Side-chain substitutions in a nanobody against a RelE/ParE family toxin

Target, a type II toxin-antitoxin system RelE/ParE family toxin: MGYSVRFTQYARNDLARLYDWLLQRAESGFTVVERALQAIRDGVTVLALAPLSCRKAVPADPFLRELVIGFGASGYVLLFEVESNQVVTVLAVRHQREDDYH

Starting nanobody: EVQLVESGGGLVQPGGSLTLSCAASGFVFSFLALAWYRQAPGKKRELVAGIDFYGSTDYADSVKGRFTISRDNAKNSVYLQMNSLRAEDTAVYYCAAGFDFGAVDVIYNYWGQGTLVTVSS

Predicted structure:
Amino acid sequence: MGYSVRFTQYARNDLARLYDWLLQRAESGFTVVERALQAIRDGVTVLALAPLSCRKAVPADPFLRELVIGFGASGYVLLFEVESNQVVTVLAVRHQREDDYH
Amino acid sequence: EVQLVESGGGLVQPGGSLTLSCAASGFVFSFLALAWYRQAPGKKRELVAGIDFYGSTDYADSVKGRFTISRDNAKNSVYLQMNSLRAEDTAVYYCAAGFDFGAVDVIYNYWGQGTLVTVSS
Repeated sequence: MGYSVRFTQYARNDLARLYDWLLQRAESGFTVVERALQAIRDGVTVLALAPLSCRKAVPADPFLRELVIGFGASGYVLLFEVESNQVVTVLAVRHQREDDYH
Repeated sequence: EVQLVESGGGLVQPGGSLTLSCAASGFVFSFLALAWYRQAPGKKRELVAGIDFYGSTDYADSVKGRFTISRDNAKNSVYLQMNSLRAEDTAVYYCAAGFDFGAVDVIYNYWGQGTLVTVSS
């Protein structure tokens, strides 16, 4: 049992922006960037296996969900939709807390 | 910051061989899916070959058995070995990359500037 996971073009643009942001802020080279990317990849595995175990993004829609990926003091959120044909579509990717303490 | 740079294009006779290289910089290369696309004059850009982060490959029907895509993660590079070249393989060849998180479809956000391959007598 499992879901096929897709990313919209908008979500892939989010990933490109996130990658660029990580490179600009990663003072110690690629190690932190690599760990962040691995955390996102692990999150996609969760979506492929158990997307309905993730929290609802809004109360009224049981198929619009969020996966919170912890990373360091912050993390990432994947907004996704569970479709009827065993497909998960990731709609957006964002930082979990854009107002985190600096 | 991030960059894909193709090399290895040139003029080759029909039946000949050529190896294209694409060097990636600024990426965590092991997280990339990579592809070669080509565009002949007056035609749409088309997929030639792709390779995912597991190393699984895919080819356009027109090049199967003649072209081989490979990657070298230690050198941050992807290659296209082109054998048994034909006039219809004449095109600008582009290296493309996108992050591959195990999704079923890959959208390539990063592109090189291209290298020209001309197959002519």

Residues are numbered sequentially along each chain, not by an antibody scheme. The site is mostly helical, with a strand at one edge. In the starting model, the nanobody's CDR1 loop lies against target Tyr19 and the helix running from Phe30 to Arg41, and CDR2 also reaches Arg41. CDR3 covers a hydrophobic patch around target Leu15, meets Arg12 and Asn13, and joins the strand through a backbone hydrogen bond between binder Val104 and target Val5.

Every structure here is computed, and every effect comes from comparing predicted interfaces rather than from measurement. Each candidate makes one substitution in the baseline, the best design so far.

Candidate 1. Proline replaces Asp105, a CDR3 residue that rests against target Arg6 and forms a backbone hydrogen bond with Arg12. The modelled interaction gets weaker, so aspartate stays. The candidate cannot be placed reliably on the target, leaving no contacts to interpret. Proline removes a negative charge between two arginines and restricts the backbone, and either change could be responsible.

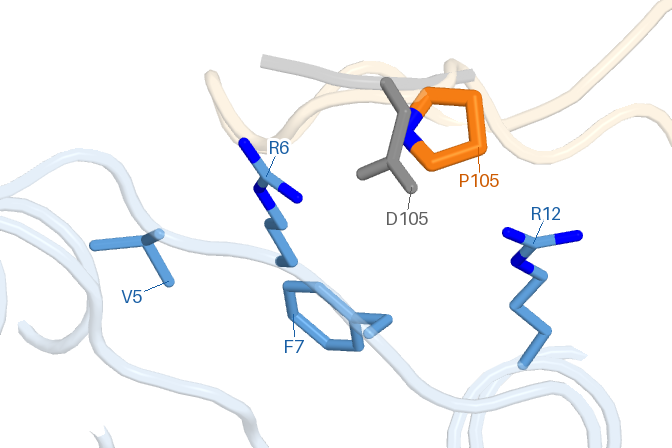
Proline (orange) in place of binder Asp105 (gray), with target Val5, Arg6, Phe7 and Arg12 in blue. Only one of the repeated predictions is pictured each time, with dashes for its possible hydrogen bonds; some don't hold up in repeat predictions, and the text doesn't count them.

Candidate 2. Glutamate takes the place of Ile107 in CDR3, which lies against target Gln9 and Arg12. Predicted binding is essentially unchanged, and the baseline keeps isoleucine. Glutamate touches the same residues without forming a salt bridge to the arginine. An opposite charge nearby is apparently not enough to bring a benefit.

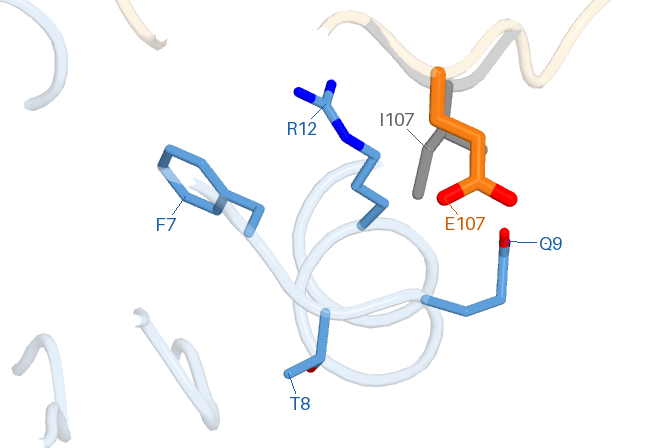
Glutamate in place of binder Ile107, beside target Phe7, Thr8, Gln9 and Arg12.

Candidate 3. In CDR1, isoleucine replaces Ser30, which only grazes target Arg41. The result is a predicted loss, and serine is retained. No dependable model of the complex emerges, so the cause is uncertain. A bulky, branched side chain may be hard to accommodate at this edge of the site.

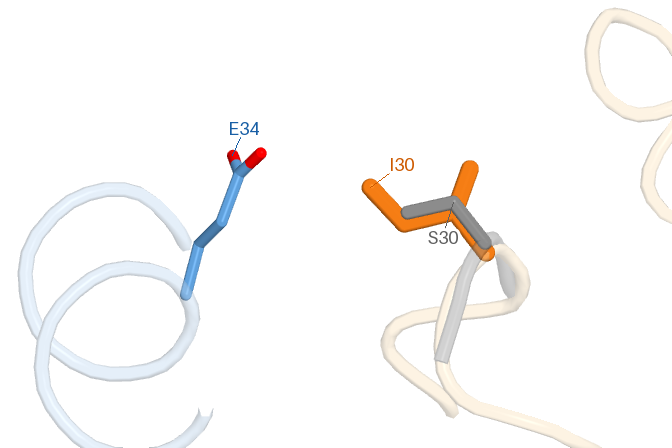
Isoleucine in place of binder Ser30, shown with target Glu34.

Candidate 4. Tyrosine replaces Phe27, a CDR1 residue in faint contact with target Tyr19 and Phe30. The predicted effect is neutral, and the baseline stands. The new ring settles against target Phe30, and binder Phe31, Leu32 and Phe99 pick up contacts. However, binder Gly26 loses its hydrogen bond to target Tyr19, and binder Val28 parts from target Phe30 and Glu34. These shifts seem to cancel.

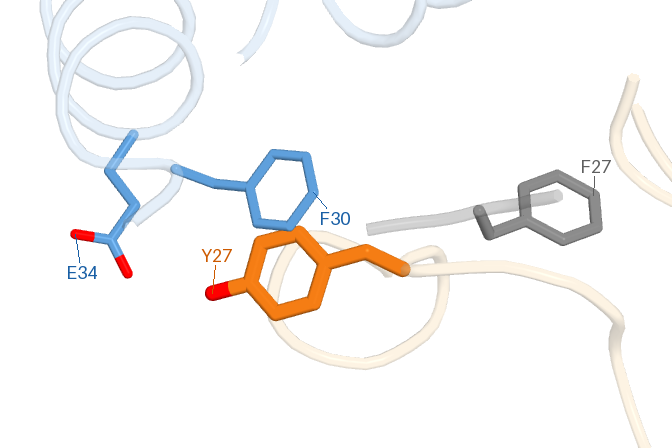
Tyrosine in place of binder Phe27, near target Phe30 and Glu34, with the old binder superimposed on the new pose.

Candidate 5. Leucine takes the place of Phe101 in CDR3, whose ring sits among target Leu15, Leu37, Ile40 and Arg41. This substitution is predicted to strengthen binding and enters the baseline. Leucine itself keeps only the contact with Leu15, but target Arg41 gains a hydrogen bond from binder Tyr54 and a salt bridge from binder Asp100. A nonpolar side chain less bulky than the ring may let its neighbors settle more favorably.

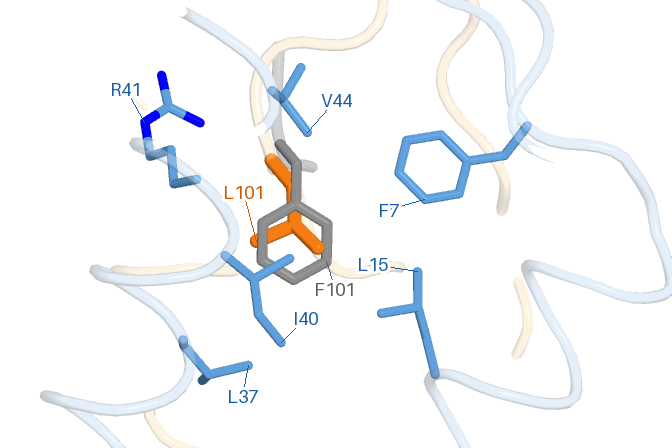
Leucine in place of binder Phe101, among target Phe7, Leu15, Leu37, Ile40, Arg41 and Val44.

Candidate 6. Phenylalanine replaces Gly102, where CDR3 passes lightly over target Arg41 and Val44. The modelled interaction gets much weaker, and glycine remains. The binder's position is too uncertain to show what changes. Plausibly there is no room for a ring, or the loop needs a backbone shape that glycine adopts most easily.

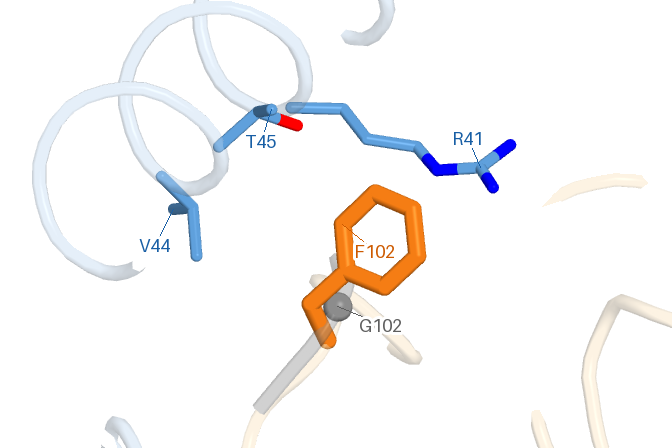
Phenylalanine in place of binder Gly102, near target Arg41, Val44 and Thr45.

Candidate 7. Tyrosine replaces Asp100 in CDR3, which holds target Arg41 through a salt bridge and a backbone hydrogen bond. The predicted loss is large, so aspartate is kept. There is no reliable arrangement of the complex to inspect. Tyrosine cannot supply the negative charge that pairs with the arginine, and its bulk may also disturb the loop.

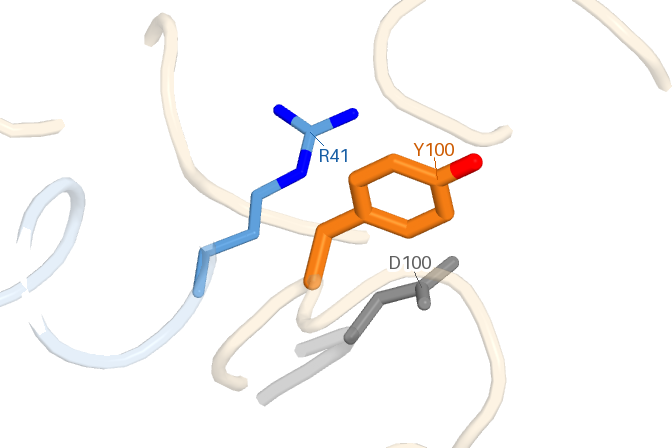
Tyrosine in place of binder Asp100, beside target Arg41.

Candidate 8. In CDR2, glutamate replaces Phe53, whose ring leans on target Arg41. The modelled interaction stays about as strong, and the substitution is not carried forward. Glutamate forms a salt bridge with Arg41 while binder Asp100 loses its own, and CDR1 trades contact with target Val33 for contact with Tyr19. The new charge pair may merely replace what is given up.

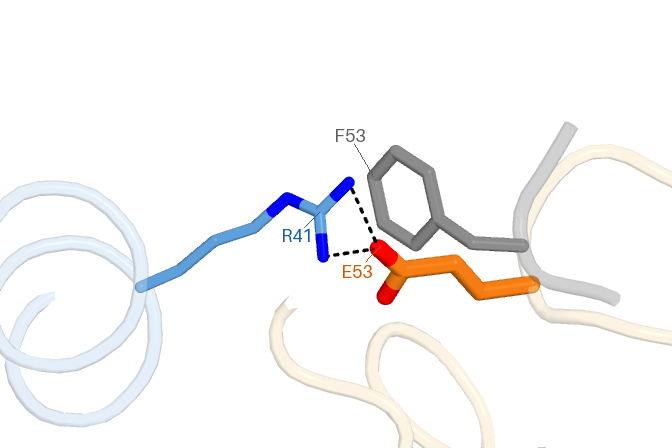
Glutamate in place of binder Phe53, beside target Arg41.

Candidate 9. Serine replaces the same binder Phe53, again removing the ring from target Arg41. The predicted effect is positive, and this candidate becomes the baseline. Serine makes a hydrogen bond to Arg41, although the salt bridge from binder Asp100 disappears. A polar partner may suit the arginine better than the ring does, but the contacts do not fully explain why serine outperforms glutamate.

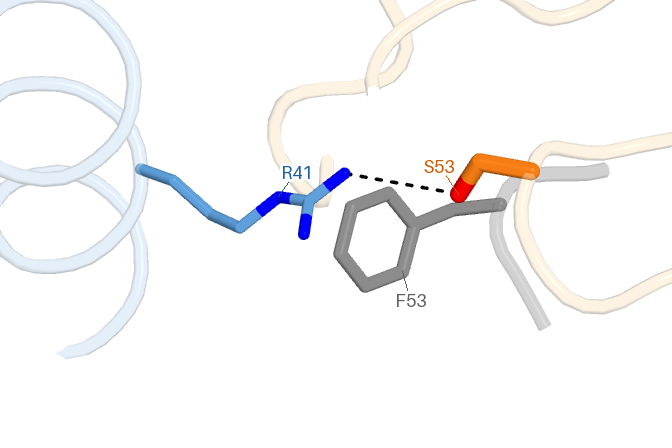
Serine in place of binder Phe53, beside target Arg41.

Candidate 10. Methionine takes the place of Gly98, a CDR3 residue with no consistent target contact. The predicted gain is large, and methionine joins the baseline. It only brushes target Arg12. Further along the loop, however, binder Asp105 now lies against target Phe7, hydrogen bonds to its backbone and forms a salt bridge with Arg12. The benefit is probably indirect, with the replacement of a flexible glycine favoring a loop shape that fits the target.

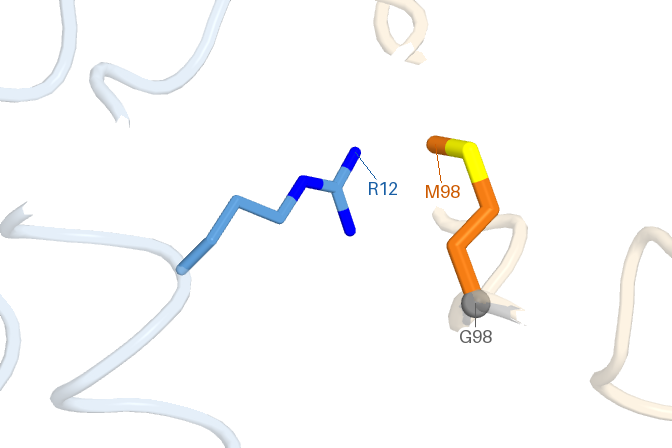
Methionine in place of binder Gly98, near target Arg12.

Candidate 11. Proline replaces binder Ile107, which in this baseline touches target Thr8, Gln9 and Arg12. The substitution is predicted to impair binding severely and is dropped. Proline keeps only the Arg12 contact, which binder Val106 now shares, and binder Asp105 loses its hold on target Phe7 and its salt bridge to Arg12. Since glutamate is tolerated here in an earlier baseline, the likely problem is proline's constraint on the backbone.

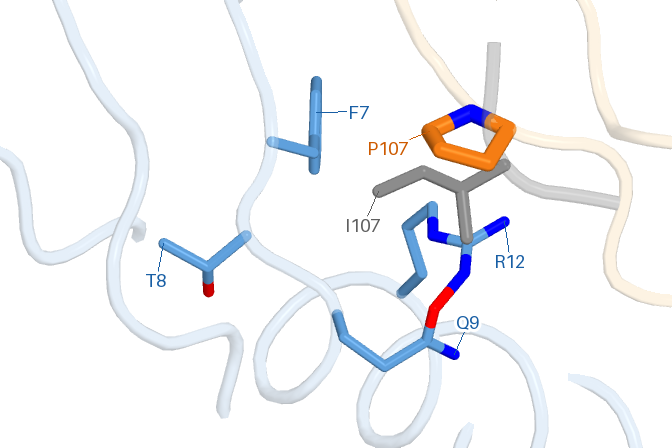
Proline in place of binder Ile107, beside target Phe7, Thr8, Gln9 and Arg12.

Candidate 12. Arginine replaces Ser53 in CDR2, a hydrogen bond partner of target Arg41. Predicted binding holds about level, and serine stays. The new side chain brings a positive charge close to Arg41, which loses its contact with binder Phe31 and its backbone hydrogen bond with binder Asp100. These changes look unfavorable, so the contacts do not account for the tolerance.

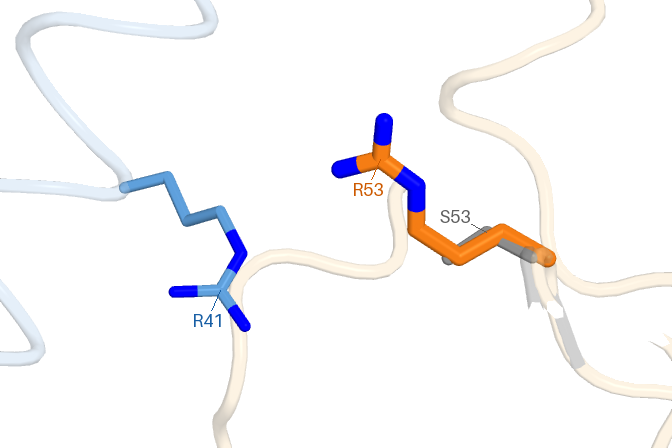
Arginine in place of binder Ser53, beside target Arg41.

Candidate 13. Methionine takes the place of binder Leu101, which now contacts target Leu15 and Arg41. There is no clear predicted change, and leucine is retained. Methionine keeps those contacts and extends to target Phe7, Leu37 and Ile40, while binder Phe99 reaches Leu15. The patch appears to accept either nonaromatic, hydrophobic side chain, and touching more residues brings no evident advantage.

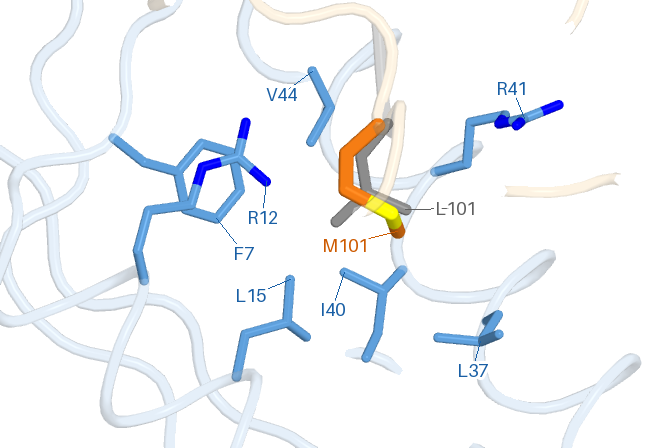
Methionine in place of binder Leu101, among target Phe7, Leu15, Leu37, Ile40 and Arg41.

Candidate 14. Glutamine replaces the same binder Leu101, next to target Leu15 and Arg41. The predicted effect is strongly negative, so leucine remains. Glutamine touches target Phe7 and Leu15, but binder Phe99 loses its backbone hydrogen bond to target Arg12, and binder Val2 and Asp105 separate from target Tyr19 and Arg6, respectively. Glutamine is close to methionine in size, which points to the cost of burying a polar amide in a hydrophobic patch.

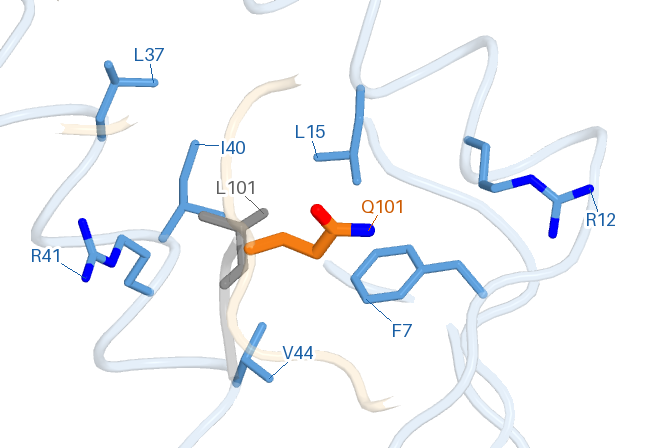
Glutamine in place of binder Leu101, among target Phe7, Arg12, Leu15, Leu37 and Arg41.

Candidate 15. Leucine replaces Asn109 in CDR3, which rests on target Arg12 and hydrogen bonds to Asn13. This is predicted to weaken binding, and the baseline keeps asparagine. Leucine still touches Arg12 but cannot make the hydrogen bond. Binder Phe99 loses its bond to Arg12 as binder Met98 moves closer, and binder Asp105 leaves target Phe7 while gaining a salt bridge to Arg6. The asparagine's amide probably helps keep the loop aligned.

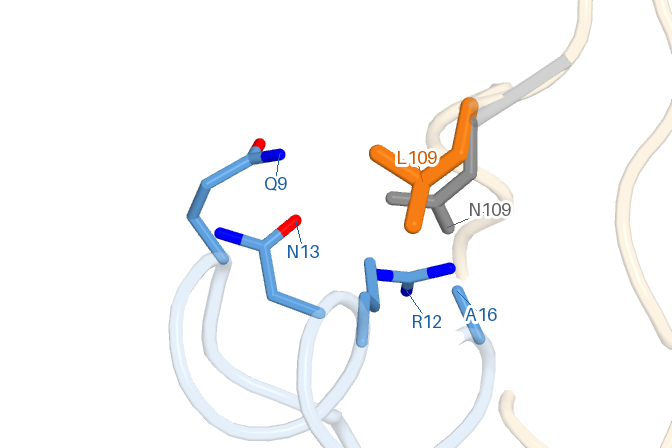
Leucine in place of binder Asn109, near target Gln9, Arg12, Asn13 and Ala16.

Candidate 16. Valine takes the place of Tyr110, a CDR3 residue that only skims target Ala16 and Tyr19. A large predicted loss follows, and tyrosine stays. Valine makes no lasting target contact. Although binder Phe27 meets target Tyr19, binder Phe99 loses its hydrogen bond to target Arg12, and binder Leu101 and Asp105 no longer rest against target Arg41 and Phe7, respectively. Such scattered changes suggest that the tyrosine supports the shape of CDR3.

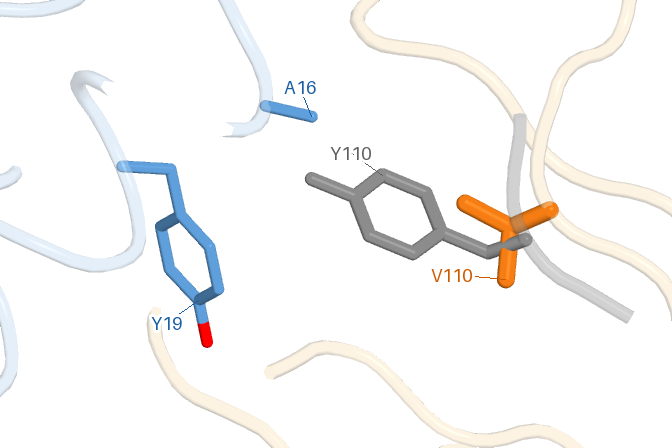
Valine in place of binder Tyr110, near target Ala16 and Tyr19.

Candidate 17. Isoleucine replaces Val28 in CDR1, which makes a backbone hydrogen bond to target Tyr19 and nestles among Phe30, Val33, Glu34 and Leu37. The modelled interaction is about the same, so valine is kept. Isoleucine preserves the hydrogen bond and all those contacts except Phe30. This surface seems to have room for a slightly larger branched side chain without rewarding it.

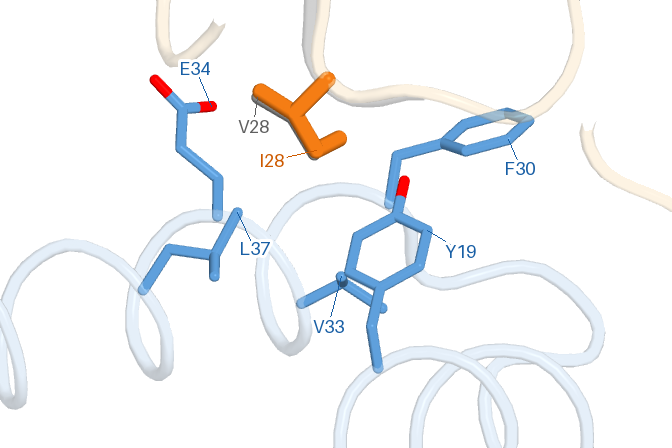
Isoleucine in place of binder Val28, among target Tyr19, Phe30, Val33, Glu34 and Leu37.

The best design overall is candidate 10, which carries serine in place of Phe53, methionine in place of Gly98 and leucine in place of Phe101. Its predicted gain over the starting nanobody is large, and its interface is modelled with confidence.

Final nanobody: EVQLVESGGGLVQPGGSLTLSCAASGFVFSFLALAWYRQAPGKKRELVAGIDSYGSTDYADSVKGRFTISRDNAKNSVYLQMNSLRAEDTAVYYCAAMFDLGAVDVIYNYWGQGTLVTVSS

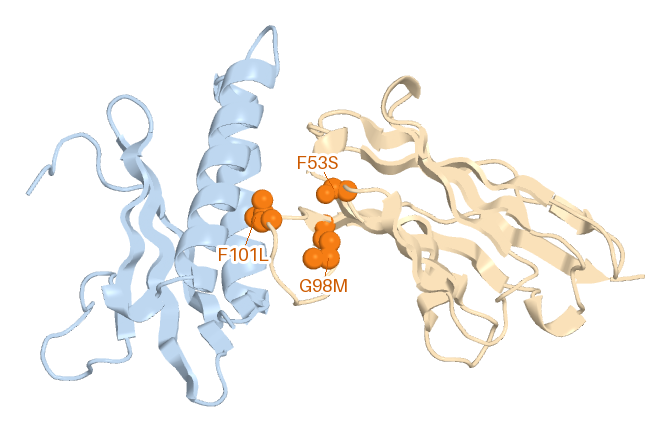
The whole final complex, with the target pale blue, the binder pale orange, and binder Ser53, Met98 and Leu101 as orange spheres.

For this target, the predictions favor a binder whose CDR3 combines a hydrophobic center with well-placed polar groups. Binder position 101 does best with leucine or methionine against target Leu15. Around it, the favored binder residues are Asp100 facing target Arg41, Asp105 engaging target Phe7 and Arg12, and Asn109 bonding to target Asn13, while the binder backbone at 104 pairs with the target strand. Binder Met98, Gly102 and Tyr110 matter despite little direct contact, probably because they shape the loop or let it fit.

Outside CDR3, valine or isoleucine at binder position 28 covers the helical surface near target Tyr19 and Leu37, alongside binder Phe31. Serine is favored over phenylalanine at binder position 53, though arginine does about as well as serine, so no simple rule of size or charge applies there. The predictions argue against proline at binder positions 105 and 107, glutamine at 101 and leucine at 109. They also disfavor the added bulk of isoleucine at 30, tyrosine at 100 or phenylalanine at 102, and shrinking Tyr110 to valine.